# Walking a Minibinder Across Holo-[Acyl-Carrier-Protein] Synthase

The target is holo-[acyl-carrier-protein] synthase from the Bacteroidota/Chlorobiota group; the sequence shown may be one domain of it.

Target sequence: MSSVYGIGVDIEEVQRFEELTGKWGTRFEERMYTKMEIEYCRGKTSPAQHFAARFAAKEAFAKAIGTGWTGAFRWRDVEVRNDDAGKPHFILHNSLEEQFGQLNVHLSLSHTRAYVTAMVVIQNSGE

Starting binder, a 64-residue minibinder: DKELRKLVMQFAVAVYFKKAIGNKDKEDRREVEADLRRIKRELRKFGVVVEHDDEVEKVDAALQ

Structure prediction before any mutation:
Amino acid sequence: MSSVYGIGVDIEEVQRFEELTGKWGTRFEERMYTKMEIEYCRGKTSPAQHFAARFAAKEAFAKAIGTGWTGAFRWRDVEVRNDDAGKPHFILHNSLEEQFGQLNVHLSLSHTRAYVTAMVVIQNSGE
Amino acid sequence: DKELRKLVMQFAVAVYFKKAIGNKDKEDRREVEADLRRIKRELRKFGVVVEHDDEVEKVDAALQ
Repeated sequence: MSSVYGIGVDIEEVQRFEELTGKWGTRFEERMYTKMEIEYCRGKTSPAQHFAARFAAKEAFAKAIGTGWTGAFRWRDVEVRNDDAGKPHFILHNSLEEQFGQLNVHLSLSHTRAYVTAMVVIQNSGE
Repeated sequence: DKELRKLVMQFAVAVYFKKAIGNKDKEDRREVEADLRRIKRELRKFGVVVEHDDEVEKVDAALQ
């Protein structure tokens, strides 16, 4: 039976991401997101909503692994991609892939016009 | 009310940018730290005292 390694939830206000990208522009985007994520978000009708969703997903992941963002992990090392059906999932890079790549990581996103929430559940593999 | 809401927004934005850049971008970090000091000073005028940068939820609660 697969046991739960961890769970994390995050909620974000979309307007904050309008303000962030307006004030800090690419300085914020390039630190937080991969090039693929930036291209995806900028191609959407409401880029701020999609930037907020990815931030929430990354925060929820950090909570699920139990250490948070202690500076040892990079935001861009937790990448959100959408499959052909539009379903979001994580791609882990570098040391995060090495530490957590064998675990089963689940991501779910939900939103209103004003807020985005992300839920992450991590299961131990081979159980 | 509107000025406090704007300051709370500015605080959260600065904290999130600081999270994004981490310790590697010293010039950006100095800039955002200066912004945070200014914002905290302004928040104090509304009775909102922030001791740590990571208190976004606590500062958001001031709008309740």

Every structure and every effect on binding described here was computed from models, not measured, and should be read as a prediction.

1. The first variant carried A20D and was compared with the starting binder, which served as the reference (the best design so far). Against the reference, A20D was predicted to leave the binder a much poorer binder, so the reference stayed. A20 sat in the binder's helix 1, its small methyl side chain against the target's F28 and M32. The model gave no trustworthy placement for D20, so its new contacts can't be described. A likely reason is that a negative charge is poorly suited to a spot lined by two apolar side chains.

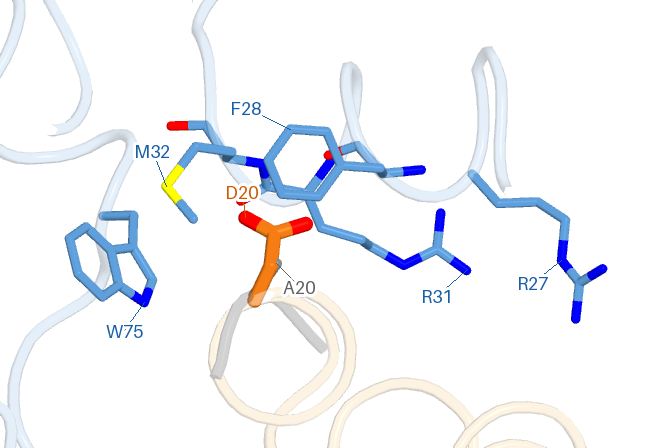
Close-up of A20D laid onto the earlier design's pose, near the target's F28, R31 and M32, with the old side chain gray, the new one orange and the target's residues blue. Throughout, dashed lines are the polar contacts of just the one model drawn; the text follows the consensus of the predictions, so the two can differ.

2. The next variant combined Y16V and I21P, both in helix 1. If tested, the pair was expected to come out far behind the reference, which was kept. Y16 hydrogen-bonded to the target's E12 and R16 and also lay against F17, L20 and F55, while I21 rested on R31. With both mutations in place, neither new residue could be positioned reliably. Valine is smaller than tyrosine and has no hydroxyl, and proline tends to disrupt helices, so either change may have contributed; this variant can't separate them.

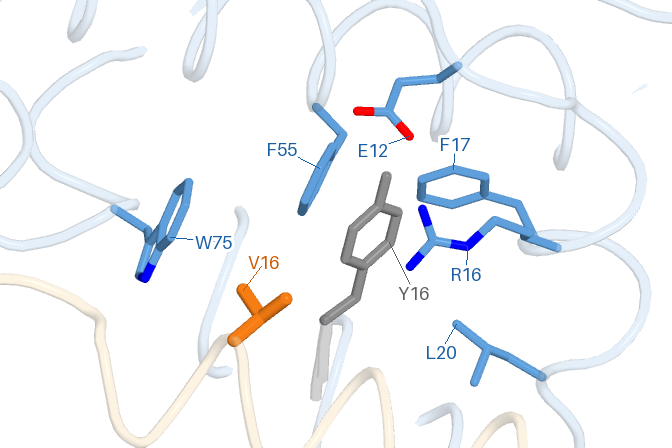
Close-up of Y16V, with the target's E12, R16, F17, L20 and F55 among the residues drawn.

3. I21D tested position 21 alone. In the binder, it was predicted to produce much looser binding than the reference, and it was not carried forward. I21, near the end of helix 1, had lain against the target's R31. An aspartate there might have been expected to attract the positively charged arginine, but the model found no dependable arrangement in which to see such a contact. One inference is that the apolar bulk of isoleucine mattered more here than an added negative charge.

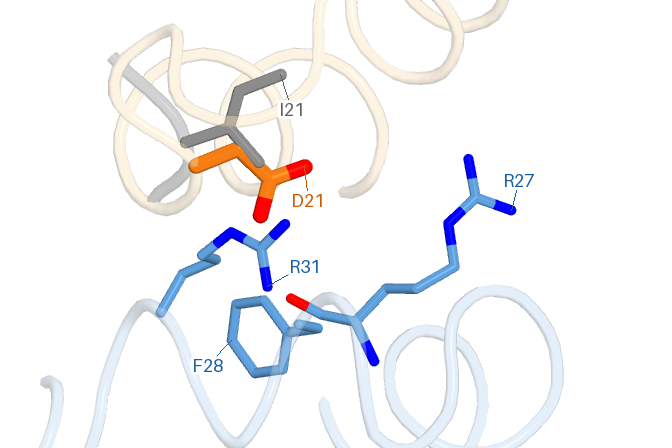
Close-up of I21D laid onto the earlier design's pose, with the target's R27, F28 and R31.

4. Y16I returned to position 16, this time with no partner. With Y16I applied, binding to the target was presumably maintained, at about the level of the reference, which stayed as it was. The hydrogen bonds from Y16 to the target's E12 and R16 disappeared. I16 kept its contact with F17, L20 and F55 and gained F28, while the binder's V13 now reached R16. The binder's R38 also no longer sat near a target residue of like charge, K23. Isoleucine is apolar and fairly bulky, so its apolar contacts may have made up for the lost hydrogen bonds.

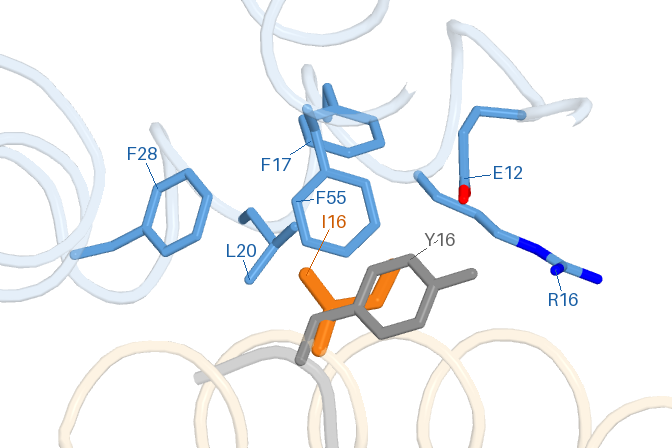
Close-up of Y16I, with the target's E12, R16, F17, L20, F28 and F55.

5. D60A moved to helix 3 of the binder. Against the reference, it was predicted to leave the binder a much poorer binder, and it was dropped. D60 had formed a salt bridge with the target's R16. Alanine has no charge with which to replace that partnership, which probably accounts for at least part of the loss. The model was too uncertain to show what, if anything, A60 touched instead.

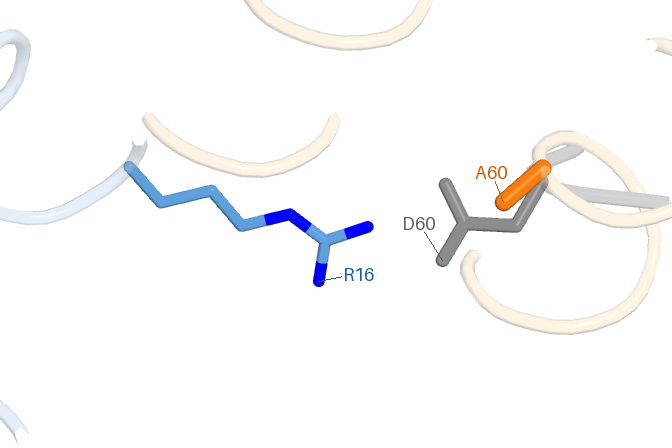
Close-up of D60A laid onto the earlier design's pose, with the target's R16.

6. This variant paired M9H with F17W, both on helix 1. If tested, the pair was expected to come out far ahead of the reference, and it became the new reference. H9 still lay against the target's Q15, R16 and E19, as M9 had, but added a hydrogen bond to E19. W17 covered the same three residues as F17 had: W24, R27 and F28. Elsewhere, the binder's V13 reached R16 and its E57 formed a salt bridge with K63, while Y16 lost its hydrogen bond to R16 and K19 lost a backbone hydrogen bond to W75. Tryptophan's larger aromatic surface and histidine's polar ring are both plausible contributors, but the two mutations were never tested apart.

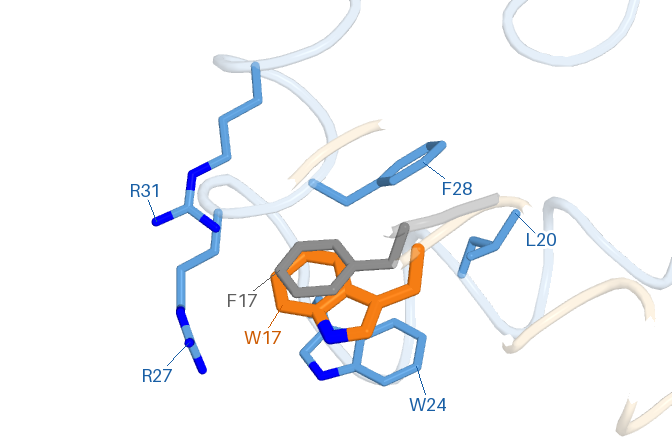
Close-up of F17W, with the target's L20, W24, R27, F28 and R31.

7. W17Y and D28V were then applied together to the new reference. In the binder, the pair was predicted to produce much looser binding, so the reference did not change. W17 had covered the target's W24, R27 and F28, and D28, in helix 2, had formed a salt bridge with R27. The model could not place either replacement with confidence. Valine cannot form a salt bridge with R27, and tyrosine offers a smaller aromatic surface than tryptophan, but how much each mattered is unresolved.

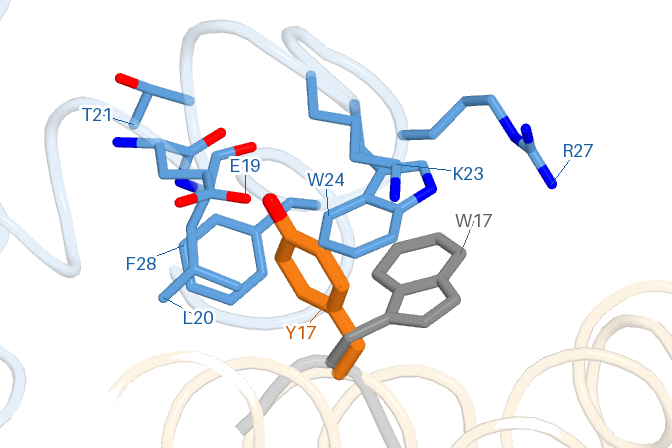
Close-up of W17Y laid onto the earlier design's pose, with the target's W24, R27 and F28 among the residues drawn.

8. W17S changed position 17 alone. With W17S applied, binding to the target was presumably much reduced, and the mutation was not kept. The tryptophan's contacts with the target's W24, R27 and F28 had no reliable counterpart in the new model. Serine is small and polar, so the likeliest explanation is the loss of a broad aromatic surface. With no second mutation to share the blame, this is clearer evidence for position 17 than the previous variant gave.

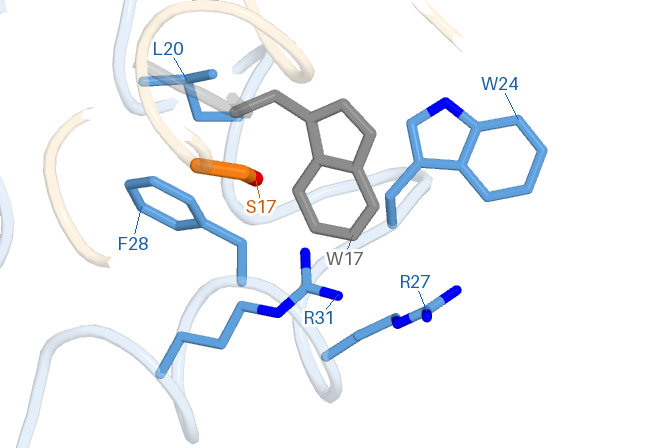
Close-up of W17S, with the target's L20, W24, R27, F28 and R31.

9. K19E reversed a charge on helix 1. Against the reference, it was predicted to leave the binder a much poorer binder, and it went no further. In the reference, K19 lay along the target's W75. E19 held no lasting contact with the target, the whole pose shifted, and the binder's D25 lost its salt bridge with R31. In the starting binder, K19 had also paired with the target's E59, so a negative charge introduced here may have been repelled by that residue.

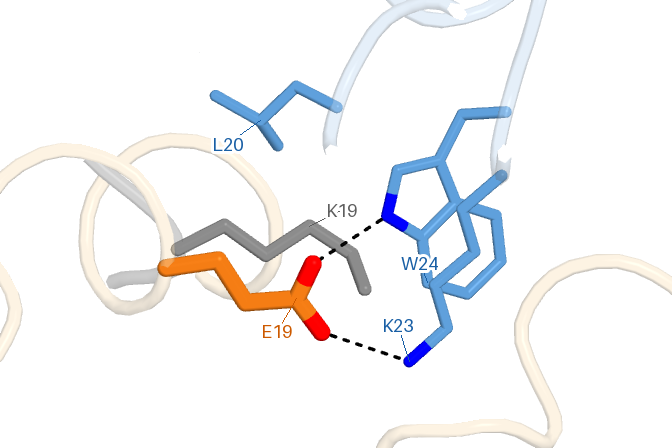
Close-up of K19E, with the old binder laid onto the new pose and the target's L20, K23 and W24 drawn.

10. V8Y and D28Q came as a pair, one in helix 1 and one in helix 2. If tested, they were expected to come out far behind the reference, which was retained. V8 had made only slight contact with the target's R16, whereas D28 held a salt bridge with R27. Neither new side chain had a dependable position in the model. Glutamine is polar but uncharged, so it could not restore the salt bridge; that may explain part of the result, though V8Y cannot be ruled out as a cause.

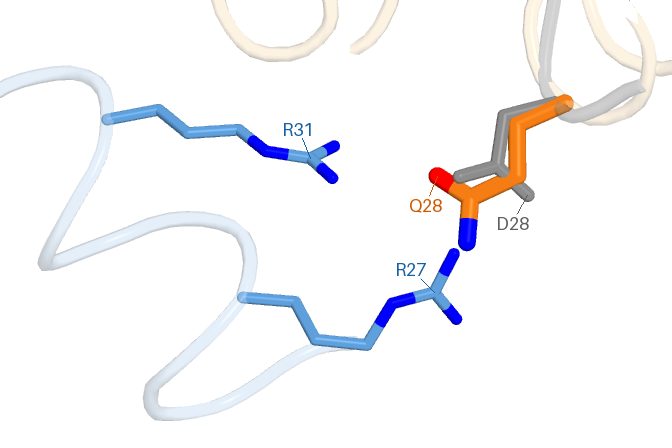
Close-up of D28Q laid onto the earlier design's pose, with the target's R27 and R31.

11. A20W put the largest natural side chain at position 20. In the binder, it was predicted to produce much looser binding than the reference, and it was rejected. A20 still sat against the target's F28 and M32, and the model could not say with confidence where W20 would go. Tryptophan is apolar, so unlike A20D this mutation brought no clash of charge with surface. Its size is the more likely problem.

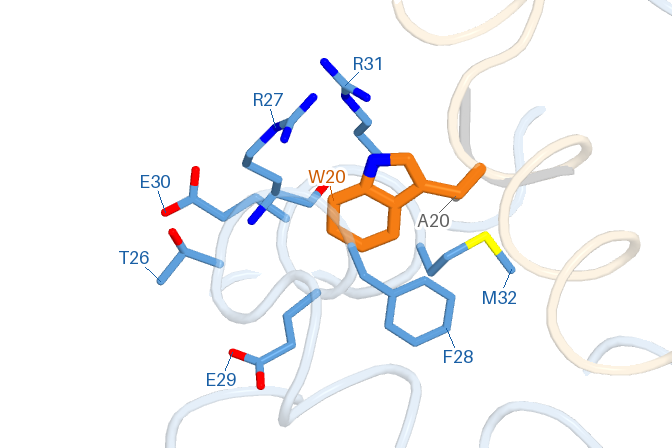
Close-up of A20W laid onto the earlier design's pose, with the target's F28, R31 and M32 among the residues drawn.

12. V13H altered a helix 1 residue in the middle of the contact surface. With V13H applied, binding to the target was presumably much reduced, and valine was kept. V13 had rested against the target's R16, E19, L20 and W24. No trustworthy pose emerged for H13. Histidine is larger and more polar than valine, so it was probably a poorer match for the apolar part of this surface, L20 and W24.

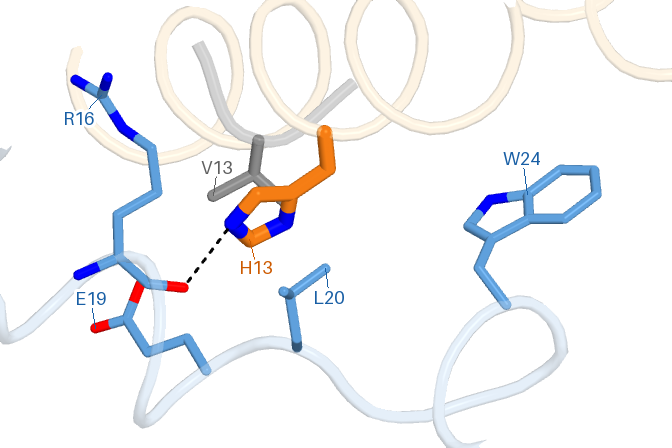
Close-up of V13H, with the target's R16, E19, L20 and W24.

13. V15S changed a helix 1 residue that had no lasting contact with the target. Against the reference, it was predicted to leave the binder a better binder, by a plain margin, and it became the new reference. S15 made no lasting contact with the target either. The contacts therefore don't explain the gain, and any cause would have to lie outside the direct interface.

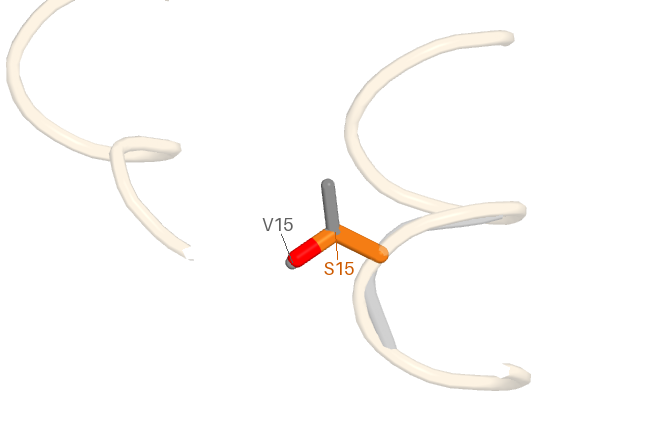
Close-up of V15S, with no target residue close enough to be drawn.

14. W17F and D60Y were tried together. If tested, the pair was expected to come out far behind the reference, which stayed in place. F17 touched the target's W24, R27, F28 and also R31, so it had no shortage of neighbors. Y60 gave up the salt bridge between D60 and R16 and hydrogen-bonded to E59 instead, in a pose that differed from the reference's. Losing the charged pair is a reasonable suspect, given the earlier result for D60A, but the smaller aromatic ring at position 17 could also have contributed.

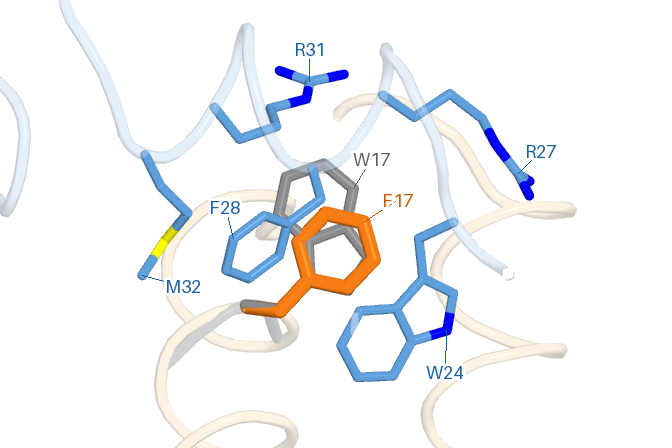
Close-up of W17F, with the old binder laid onto the new pose and the target's W24, R27, F28, R31 and M32 drawn.

15. Y16W and E57D joined a helix 1 mutation to one in helix 3. In the binder, the pair was predicted to produce much looser binding than the reference, and it was set aside. Y16 had hydrogen-bonded to the target's E12 and lain against F17, L20 and F55. E57 had a salt bridge with K63, although it also sat near D10, a like charge. Neither replacement was placed reliably. Tryptophan may have been too bulky for position 16, while aspartate keeps the charge of glutamate on a shorter side chain; the two effects can't be separated.

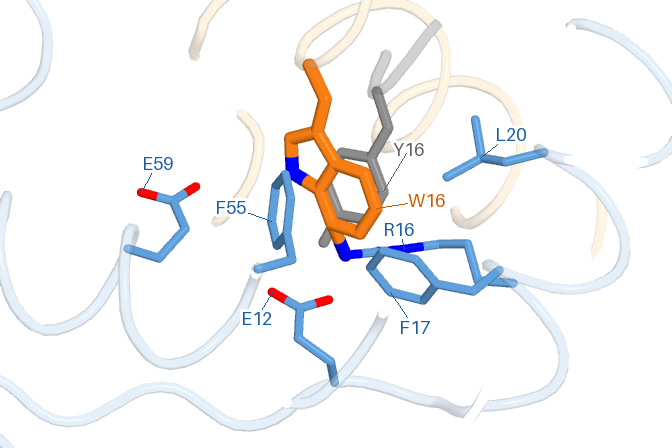
Close-up of Y16W, with the target's E12, R16, F17, L20, F55 and E59.

16. A20L placed a mid-sized apolar residue at position 20. With A20L applied, binding to the target was presumably much reduced, so alanine remained. Yet L20 touched more of the target than A20 had, meeting F28, R31, M32 and W75, and the binder's K19 gained a salt bridge with E59. The listed contacts don't explain the loss. They do show that more contacts need not mean stronger predicted binding.

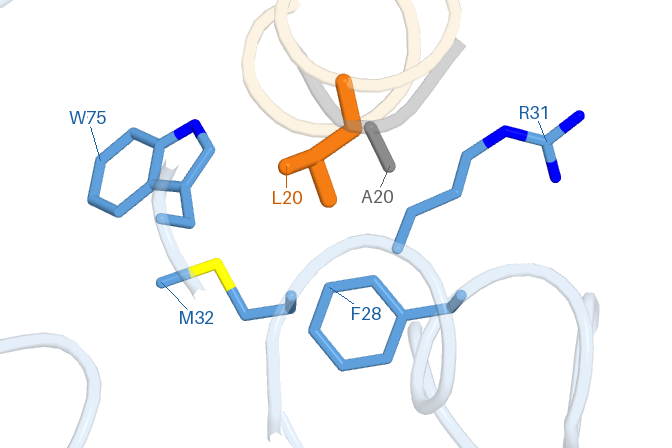
Close-up of A20L, with the target's F28, R31, M32 and W75.

17. W17R and V56N formed the last variant. Against the reference, the pair was predicted to leave the binder a much poorer binder, and neither mutation was adopted. W17 had covered the target's W24, R27 and F28, whereas V56, in helix 3, had only grazed R16. The model gave no firm position for R17 or N56. Arginine would bring a positive charge close to the target's R27, so repulsion is a plausible cause, but V56N was never tested alone.

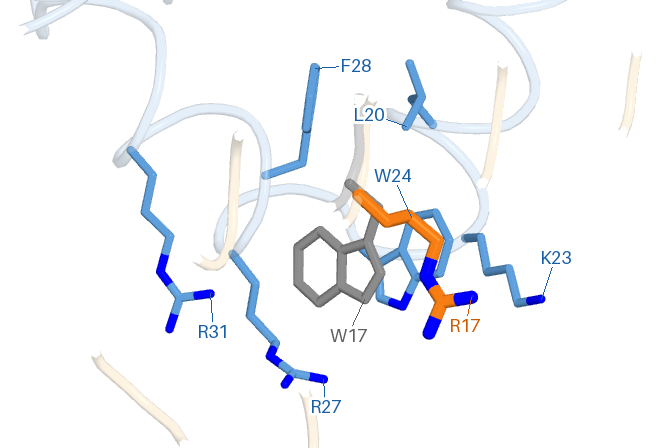
Close-up of W17R laid onto the earlier design's pose, with the target's W24, R27, F28 and R31 among the residues drawn.

The best design overall was the one reached with V15S, which also carried M9H and F17W. It was predicted to bind much more strongly than the starting binder.

Final binder: DKELRKLVHQFAVASYWKKAIGNKDKEDRREVEADLRRIKRELRKFGVVVEHDDEVEKVDAALQ

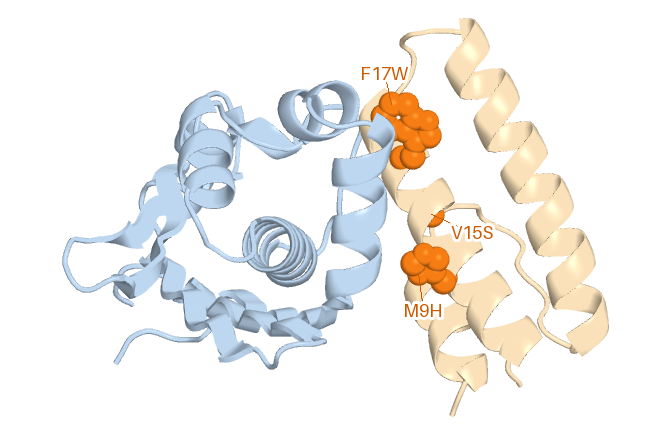
The whole final complex, with the target pale blue, the binder pale orange and the side chains that differ from the start shown as orange spheres.

**What this target wants from a binder**

The predictions favored a binder whose helix 1 presents a mostly apolar face to the target, with charged residues around it. At position 17, they favored a broad aromatic side chain against the target's W24, R27 and F28. Tryptophan served best, although it arrived with M9H; serine alone was much worse, and tyrosine, phenylalanine and arginine also failed, each alongside another mutation. Position 13 suited valine rather than histidine. Position 16 tolerated tyrosine or isoleucine about equally in the starting binder, so its hydrogen bonds did not appear essential.

Position 20 called for small alanine: aspartate, tryptophan and leucine were all much worse, even though leucine gained contacts. Position 21 favored isoleucine over aspartate.

Charge mattered by location. The predictions favored lysine over glutamate at position 19, near the target's W75 and E59, and aspartate over alanine at position 60, opposite R16. Aspartate at position 28, facing R27, also looked worth keeping, but both of its replacements came with a second mutation. Histidine at position 9, with its hydrogen bond to E19, is promising on the same uncertain terms.

Serine at position 15 was favored without touching the target, a reminder that the interface is not the whole story. What to avoid, then, is added bulk or charge at position 20, a small polar residue at position 17, and the loss or reversal of charge at positions 60 and 19.